# Reading an antibody interface with Haloplanus thioredoxin

The target is thioredoxin from Haloplanus: MTVRLLDFYADWCGPCDAQEPILEELLADYEGVELTKIDVDQDQDTANEYQVQSLPTVVVENDDGIVDRFVGVTQRPDIEDALQRAGV

The starting binder is an antibody Fv: VH: QVQLVESGGGVVQPGRSLRLSCAASGFTFYLVAMHWVRQAPGKGLEWVALISSYGDRKYYSDSVKGRFTISRDNSKNTLYLQLKSLRPDDTAVYYCVGLQLLESVGLQTHWGQGTLVTVSS VL: DIQMTQSPSSLSASIGDRVTITCRASRHININLNWYQHKPGRAPKLLIYEASSLEAGVPSRFSGSGSGTDFTFTISSLQPEDFATYYCQQDFSNPWAFGGGTKVDIK

Co-folded model of the target and the binder:
Amino acid sequence: MTVRLLDFYADWCGPCDAQEPILEELLADYEGVELTKIDVDQDQDTANEYQVQSLPTVVVENDDGIVDRFVGVTQRPDIEDALQRAGV
Amino acid sequence: QVQLVESGGGVVQPGRSLRLSCAASGFTFYLVAMHWVRQAPGKGLEWVALISSYGDRKYYSDSVKGRFTISRDNSKNTLYLQLKSLRPDDTAVYYCVGLQLLESVGLQTHWGQGTLVTVSS
Amino acid sequence: DIQMTQSPSSLSASIGDRVTITCRASRHININLNWYQHKPGRAPKLLIYEASSLEAGVPSRFSGSGSGTDFTFTISSLQPEDFATYYCQQDFSNPWAFGGGTKVDIK
């Protein structure tokens, strides 16, 4: 079971500057979780595929699909709960 | 408790340089995006610059772009602002400001007490 | 860049009065708006973050509301220690932008 954490951001997004380090620190504690950063200004197709309309957006997914979606700055415990439900 | 302590301000002539420092303690510095904000005498607050937590992204206001350089040393818990080609209108109190997502609380700013830069001929 | 229009620029009020300050963003900023109290010789003090959330240790007479472009800050019952200049600030987009400030004088 591959677990992925998708971080949708843009350079103009102020709150994204606070979200990024939370994700990086979290992933240092988890093996088998892959972080993918998606700059919505450079990859609009992926942002559209995941229906991202607001930033930051964090998506947790596994081989069965999207497990959870978080819109806005999201606390580490909420992301960890989604990772556990995804199979971490 | 969070502390941010600025230093390096002083009185300088136009065209000269200064380096401001901000010593951080009471939080995990390398997880926090850092900003400089200034206030000229009798004026409001003006954003100056931002550096991301890893230091790989830096942004500047148009008024300082090309003259000021923001940097950080995460091993020393220190934020820097190099001020070059100073002008009288750079005279201000300079604050370092951290933007931190606090668990169970939310997205908050932390401010230092400021350091005064005076640029006069 | 986003511009923040804050009003009024100054006001005078009596102890116990309700004080209201408004801030308008030139573009949609969701709830990414902070309110600060600034007294001479001190650093700005964060009072309200995310438009309406009260910072720890801030008295409940302070409140904020709004989303999108129109935001309101209220002191429900003005106290002597509330004389200061108040600023709104957006952190939705880089660069940050501050309102012009509102000086509150107490009589």
């Amino acid at each position: 079971m591959t677990v992925r954490l998708l971080d949708f951001y843009a350079d103009w997004c102020g709150p994204c500057d606070a979200q990024e380090p939370i994700l990086e620190e979290l992933l240092a504690d988890y093996e088998g979780v892959e972080l993918t950063k998606i700059d919505v200004d450079q990859d609009q197709d992926t942002a559209n595929e995941y229906q991202v309309q607001s930033l930051p957006t964090v998506v947790v997914e596994n081989d069965d699909g999207i497990v959870d979606r978080f819109v806005g700055v999201t606390q580490r415990p909420d992301i960890e709960d989604a990772l556990q439900r995804a199979g971490v | 408790q969070v502390q941010l302590v600025e230093s390096g301000g002083g009185v300088v002539q136009p065209g000269r340089s200064l380096r401001l420092s901000c010593a951080a303690s009471g939080f995990t510095f390398y997880l926090v995006a850092m900003h400089w904000v200034r206030q000229a005498p009798g004026k409001g607050l003006e954003w100056v610059a931002l550096i991301s937590s890893y230091g790989d992204r830096k942004y500047y206001s148009d008024s300082v772009k090309g003259r000021f350089t923001i940097s950080r040393d995460n091993s020393k818990n220190t934020l820097y602002l190099q001020l070059k080609s100073l002008r009288p209108d750079d005279t201000a109190v300079y604050y370092c400001v951290g933007l931190q997502l606090l668990e169970s609380v939310g997205l908050q700013t932390h401010w230092g007490q400021g350091t005064l830069v005076t640029v006069s001929s | 860049d986003i511009q923040m229009t804050q009003s009024p620029s100054s006001l005078s009020a009596s102890i116990g009065d309700r004080v209201t300050i408004t801030c308008r963003a030139s573009r949609h900023i969701n709830i990414n708006l902070n309110w600060y109290q600034h007294k001479p010789g001190r650093a700005p003090k964060l009072l309200i973050y995310e438009a309406s959330s009260l910072e720890a240790g801030v008295p409940s007479r302070f409140s904020g509301s709004g989303s999108g472009t129109d935001f309101t800050f209220t002191i429900s019952s003005l106290q002597p220690e509330d004389f200061a200049t108040y600023y709104c600030q957006q952190d939705f987009s880089n660069p940050w932008a501050f309102g012009g400030g509102t000086k509150v004088d107490i009589k």

The site includes a helical stretch of the target from G14 to E25, with exposed prolines and several acidic side chains. Beside it lie loops carrying D11, W12 and C13, S54 and L55, and V73 to Q75. Numbering runs sequentially along each chain, without an antibody numbering scheme.

Every structure and binding outcome here is a computed prediction, with no experimental measurement behind it. Each mutant is built from and compared with the incumbent, the best design so far.

## Mutant 1

Should light-chain S93->D be expected to bind worse than the incumbent?

Prediction: Yes, worse. In CDR-L3, S93 hydrogen-bonds to the backbone of target W12, while the aspartate mutant has no reliable pose. A carboxylate may be unwelcome so near the backbone of an already acidic target.

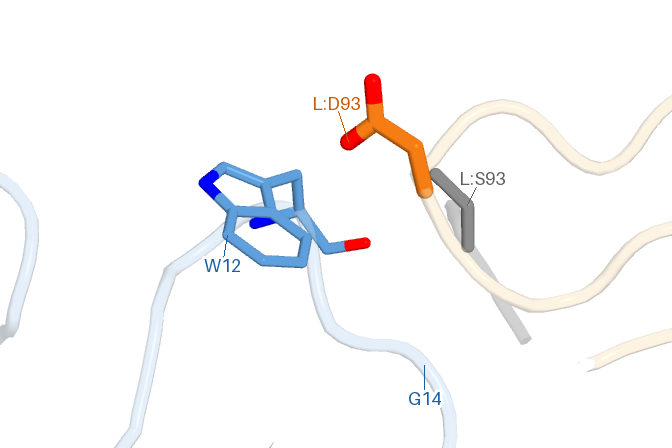
Light-chain S93->D beside target W12 and G14, with the old side chain gray, the new one orange and target residues blue. Throughout, dashed lines are the polar contacts of just the one model drawn; only those that persist from model to model count as bonds in the text.

## Mutant 2

Would heavy-chain D56->S bind less well than the incumbent?

Prediction: No, about as well. D56 in CDR-H2 lies near the like-charged target E20, and serine makes no lasting contact. Removing the charge brings no clear gain, suggesting that the repulsion costs little. The incumbent keeps D56.

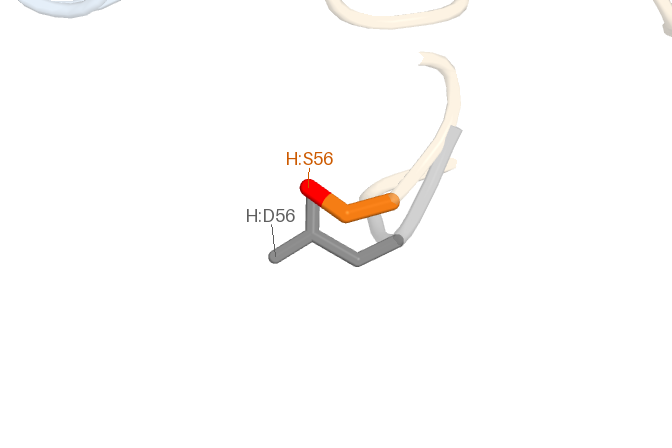
Heavy-chain D56->S, with no target residue near enough to draw.

## Mutant 3

Are heavy-chain L31->N and Y54->S, with light-chain N94->D, tolerated without loss of affinity?

Prediction: No, affinity is lost. In the incumbent, L31 rests on target P21 and E25, and Y54 on E24. N94 hydrogen-bonds to target D17 and the backbone of D11 and W12. The mutant cannot be placed with confidence. Reduced packing or a new acid facing D17 could be responsible, but the effects cannot be separated.

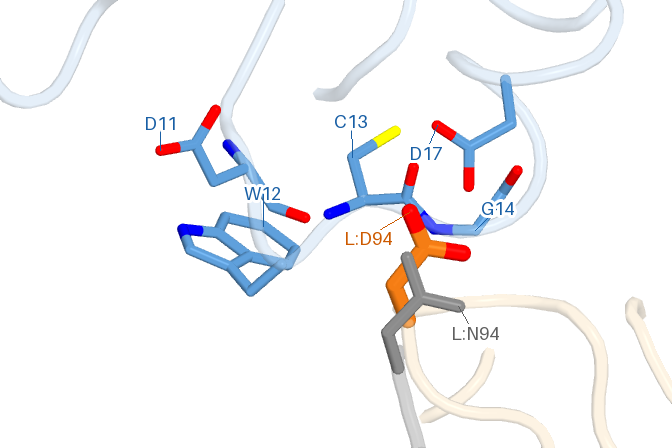
Light-chain N94->D, laid onto the earlier pose, with target D11, W12, C13, G14 and D17.

## Mutant 4

Is heavy-chain S53->D better, worse or a tie?

Prediction: Worse. S53 in CDR-H2 sits against target P21, and no dependable pose emerges with aspartate. A larger, charged group probably suits neither the nonpolar proline ring nor the nearby E20 and E24.

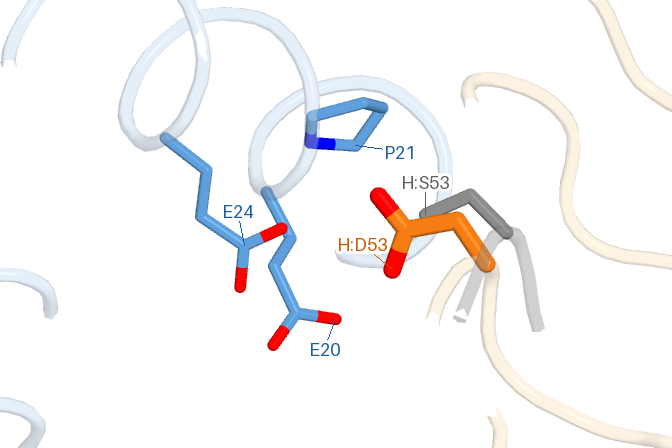
Heavy-chain S53->D with target E20, P21 and E24.

## Mutant 5

Should heavy-chain Y54->F be considered a downgrade?

Prediction: No, an upgrade. Tyrosine lies against target E24, whereas phenylalanine lies against both E24 and P21. Losing the hydroxyl may let the ring settle closer to the proline, a good partner for an aromatic face. This mutant becomes the incumbent.

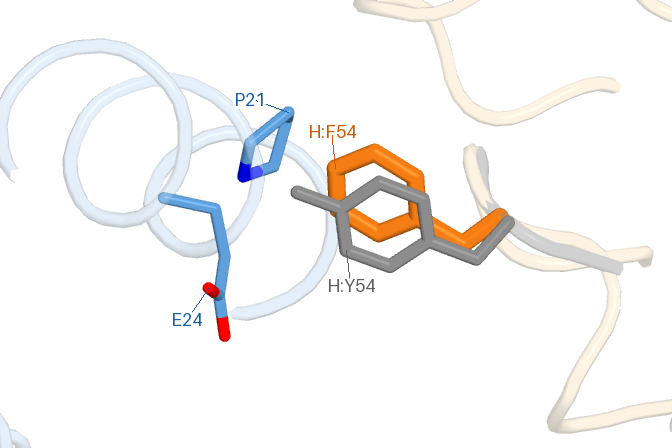
Heavy-chain Y54->F with target P21 and E24.

## Mutant 6

How do heavy-chain D56->S and light-chain N32->F alter recognition of the target?

Prediction: Recognition worsens sharply. D56 is near target E20, and N32 in CDR-L1 only grazes P15. The mutant's pose is uncertain. Since D56->S alone makes little difference, suspicion falls on the phenylalanine, which may be too bulky here.

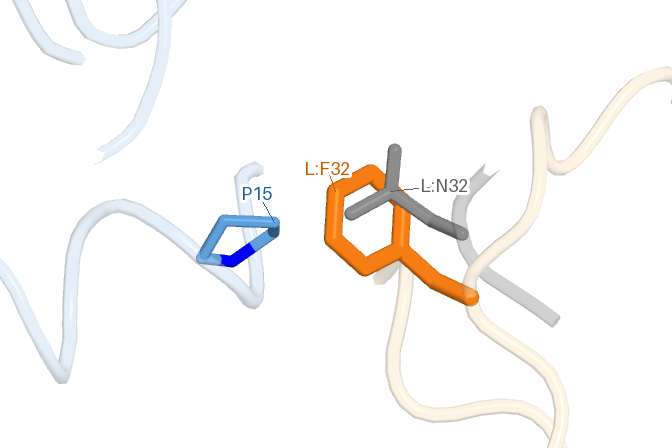
Light-chain N32->F with target P15.

## Mutant 7

Should heavy-chain A33->V with light-chain I29->V be expected to bind worse than the incumbent?

Prediction: Yes, far worse. A33 in CDR-H1 rests against target D17, while I29 in CDR-L1 has no regular target contact. The pair yields no trustworthy pose, and the contacts do not reveal why or which substitution is responsible.

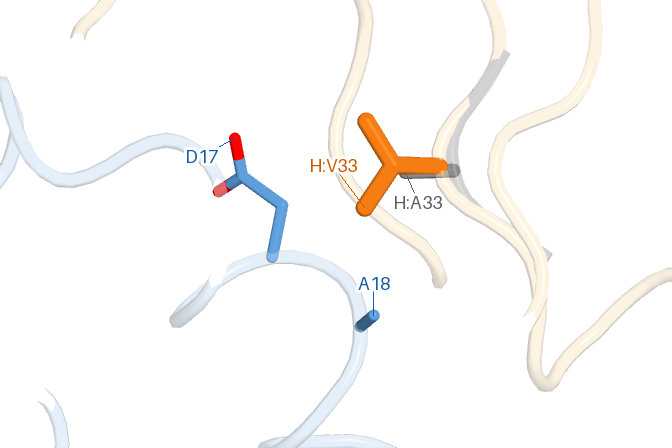
Heavy-chain A33->V, laid onto the earlier pose, with target D17 and A18.

## Mutant 8

Would light-chain N94->H bind less well than the incumbent?

Prediction: Yes, much less well. N94 lies against target W12, pairs with it backbone to backbone, and hydrogen-bonds to D17 and the D11 backbone. With histidine, the model finds no convincing pose. The compact amide probably fits this polar niche better than a ring does.

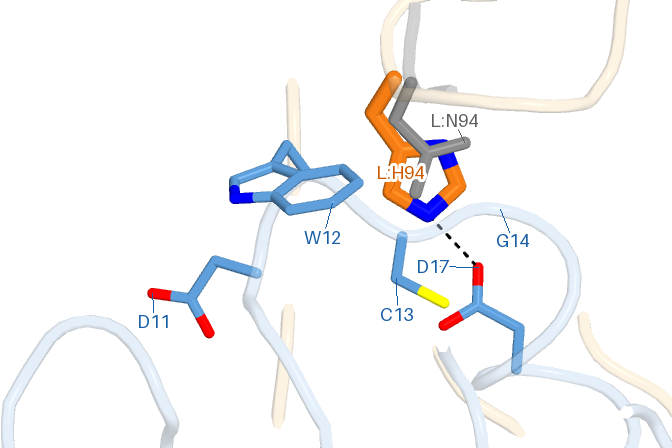
Light-chain N94->H with target D11, W12, C13, G14 and D17.

## Mutant 9

Are heavy-chain L31->K, Y59->N and L99->W tolerated without loss of affinity?

Prediction: No, much affinity is lost. L31 covers target P21 and E25, Y59 touches and hydrogen-bonds to D11, and L99 in CDR-H3 meets A18. The mutant has no secure placement. Tryptophan could crowd the helix, and the other substitutions could weaken packing, but none is tested alone.

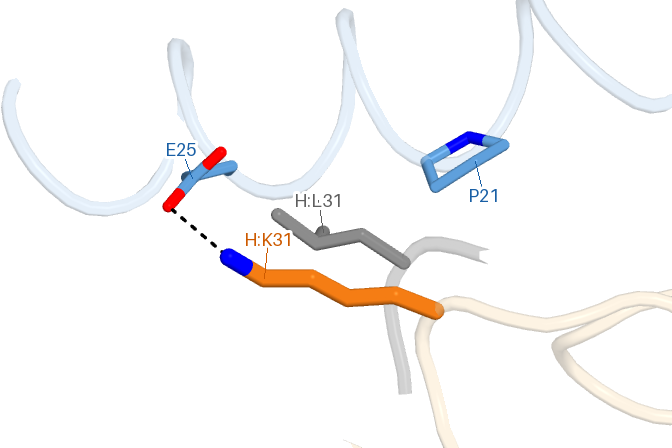
Heavy-chain L31->K with target P21 and E25.

## Mutant 10

Is light-chain S93->P better, worse or a tie?

Prediction: Worse, by a wide margin. Proline lacks the hydroxyl that serine offers the backbone of target W12, and the pose becomes unreliable. It also restricts the loop's shape, which may disturb the backbone hydrogen bonds that neighboring F92 and N94 make with the target.

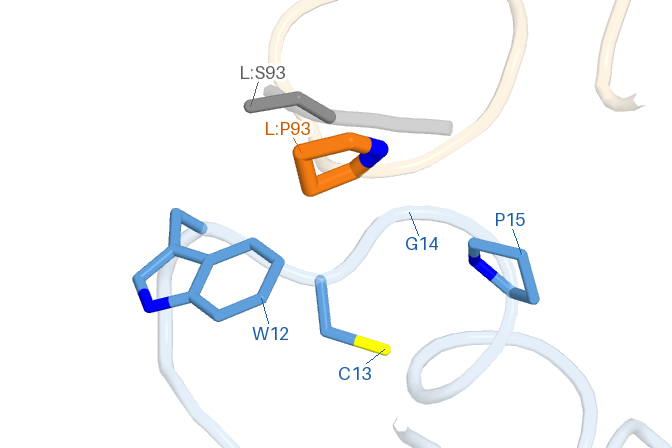
Light-chain S93->P, laid onto the earlier pose, with target W12, C13, G14 and P15.

## Mutant 11

Should heavy-chain F54->A and L102->F, with light-chain S93->E, be considered a downgrade?

Prediction: Yes, a downgrade. In the incumbent, F54 covers target P21 and E24, the L102 backbone hydrogen-bonds to Q75, and S93 bonds to the W12 backbone. No firm pose results for the mutant. Removing the ring and again placing an acid at 93 are both plausible causes, though neither is isolated.

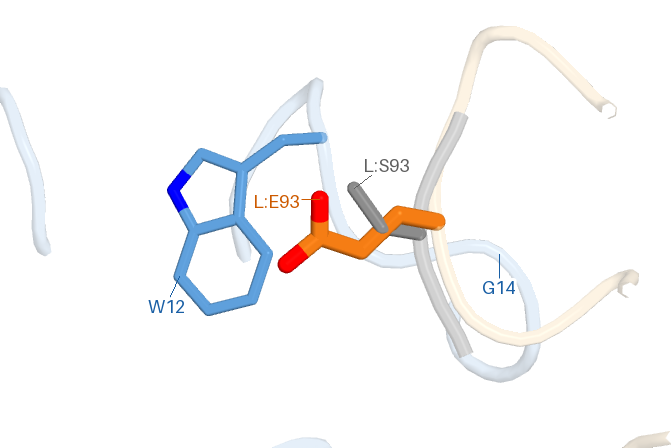
Light-chain S93->E with target W12 and G14.

## Mutant 12

How does heavy-chain S104->G alter recognition of the target?

Prediction: Recognition improves. Serine and glycine alike only brush target Q75, so the contacts do not explain the gain. Glycine may allow CDR-H3 a more comfortable backbone shape. This mutant becomes the incumbent.

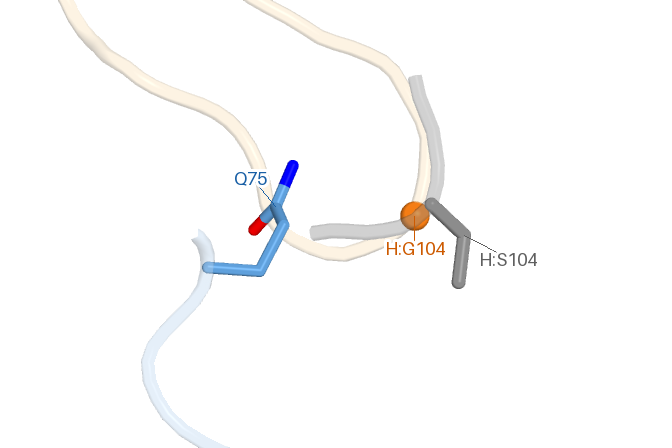
Heavy-chain S104->G with target Q75.

## Mutant 13

Should heavy-chain S53->I be expected to bind worse than the incumbent?

Prediction: Yes, far worse. Serine fits against target P21, but isoleucine leaves the pose in doubt. With both a charged and a nonpolar replacement faring poorly, limited space is the likely common cause.

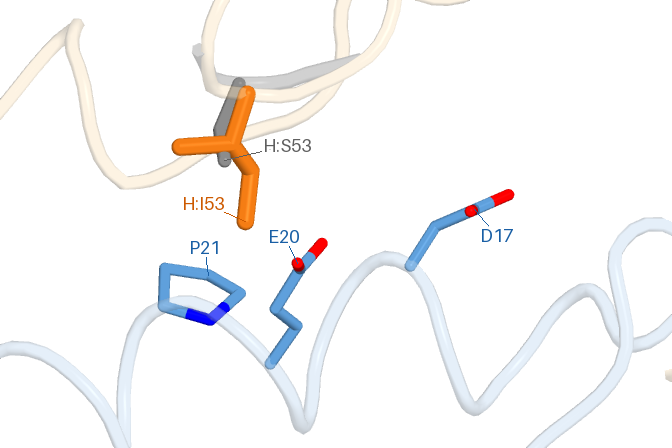
Heavy-chain S53->I, laid onto the earlier pose, with target D17, E20 and P21.

## Mutant 14

Would heavy-chain S52->T with S53->A bind less well than the incumbent?

Prediction: No, it would bind better. S52 has no steady contact, whereas threonine lightly touches target D17. Alanine retains the packing against P21, consistent with a preference for small residues at 53. Heavy-chain R57 also gains a salt bridge to target D11. Neither substitution can take sole credit, and both enter the incumbent.

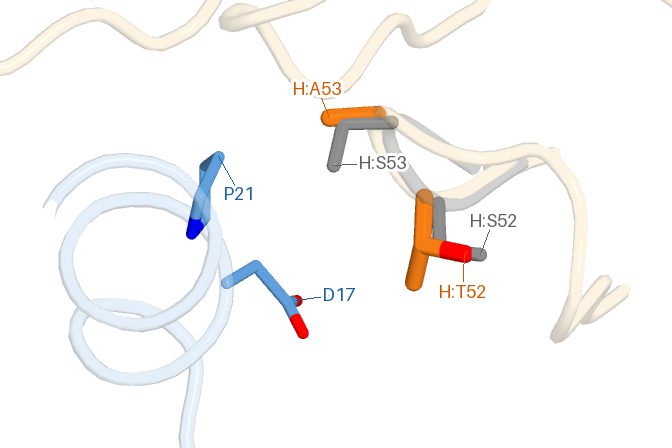
Heavy-chain S52->T and S53->A with target D17 and P21.

## Mutant 15

Are light-chain F92->K and N94->H tolerated without loss of affinity?

Prediction: No, affinity is lost. Lysine keeps the backbone hydrogen bond to target G14 but gives up phenylalanine's packing on W12. Histidine retains the W12 and D17 contacts but loses the bond to the D11 backbone. Heavy-chain Y59 also stops packing on D11, and light-chain S93 loses its bond to W12. The pair seems to loosen the hold on this target loop.

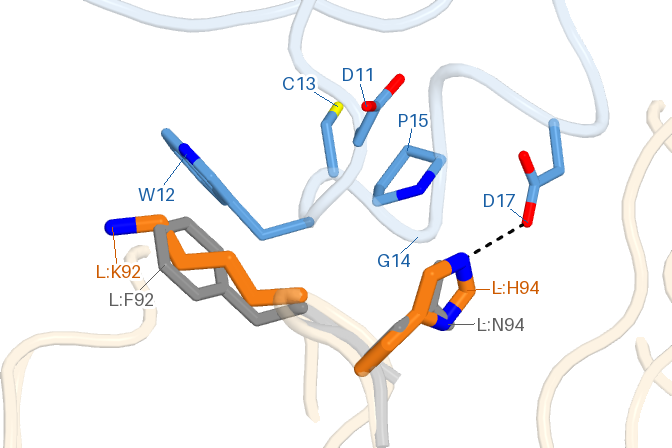
Light-chain F92->K and N94->H with target D11, W12, C13, G14, P15 and D17.

## Mutant 16

Is heavy-chain Y30->R and D56->S, combined with light-chain F92->K, better, worse or a tie?

Prediction: Worse. Y30 in CDR-H1 hydrogen-bonds to target E25, which arginine only skims here. S56 removes the like charge near E20 without adding a contact. K92 again keeps the G14 backbone bond and loses the W12 packing. That recurring loss makes it a suspect, although arginine may contribute.

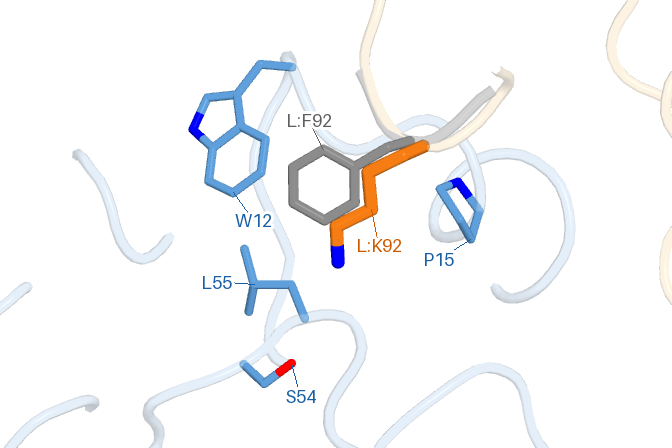
Light-chain F92->K with target W12, P15, S54 and L55.

## Mutant 17

Should heavy-chain Y30->R and A33->V, with light-chain D91->L, be considered a downgrade?

Prediction: No, an upgrade. Arginine now replaces tyrosine's hydrogen bond with a salt bridge to target E25. Valine rests on D17 as alanine does, and leucine, like aspartate, only grazes G14 and P15. The gain comes despite losing heavy-chain R57's bridge to D11, heavy-chain Y59's packing on D11 and light-chain S93's bond to W12.

Adding a positive charge and removing a negative one plausibly suits this acidic site. However, R30 and V33 each appear in an earlier losing combination, so the credit stays with the group. This mutant becomes the incumbent.

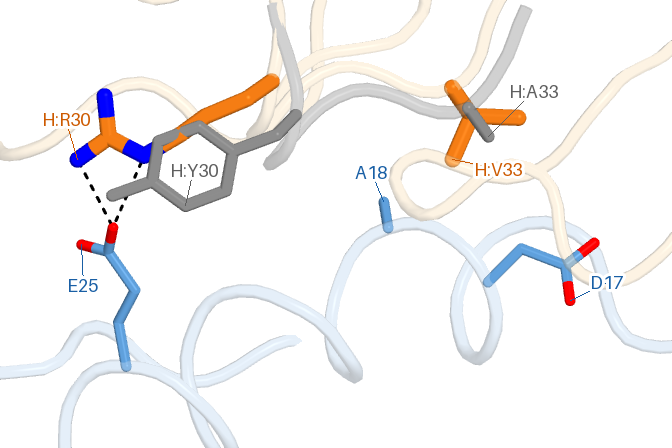
Heavy-chain Y30->R and A33->V with target D17, A18 and E25.

## The final design

Mutant 17 is the best overall: VH: QVQLVESGGGVVQPGRSLRLSCAASGFTFRLVVMHWVRQAPGKGLEWVALITAFGDRKYYSDSVKGRFTISRDNSKNTLYLQLKSLRPDDTAVYYCVGLQLLEGVGLQTHWGQGTLVTVSS VL: DIQMTQSPSSLSASIGDRVTITCRASRHININLNWYQHKPGRAPKLLIYEASSLEAGVPSRFSGSGSGTDFTFTISSLQPEDFATYYCQQLFSNPWAFGGGTKVDIK

It carries heavy-chain Y30->R, A33->V, S52->T, S53->A, Y54->F and S104->G, plus light-chain D91->L. It is predicted to bind far better than the starting design, and its interface is modelled with confidence.

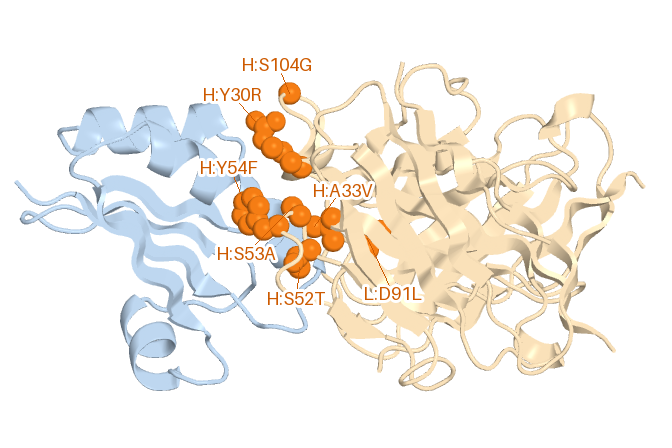
The final complex, with the target pale blue, the binder pale orange and side chains that differ from the start as orange spheres.

## What this target wants from a binder

Along the target helix, the predictions favor nonpolar packing flanked by positive charge. Heavy-chain L31, A53 and F54 cover P21, with a small residue preferred at 53 and phenylalanine over tyrosine at 54. Heavy-chain R30 pairs with target E25, and R57 with D17 and E20, while V33 and T52 rest against D17.

In CDR-H3, leucines supply the packing: L99 meets target A18, L101 meets V73, and L107 meets P15 and V73. The L102 backbone bonds to Q75, and glycine is favored over serine at 104.

Around target W12, the predictions favor an undisturbed light-chain CDR-L3, with aromatic F92, small S93 and the amide of N94. F92 and N94 pack on W12 and bond to the target backbone, and N94 also reaches D17. Nearby, light-chain N30 hydrogen-bonds to target S54.

The predictions argue against aspartate or isoleucine at heavy-chain 53, aspartate or proline at light-chain 93, and histidine at light-chain 94. Lysine at light-chain 92 and phenylalanine at light-chain 32 also look unfavorable, though only combinations test them. Removing an acid is no guarantee of improvement, since heavy-chain D56->S alone leaves predicted binding about the same.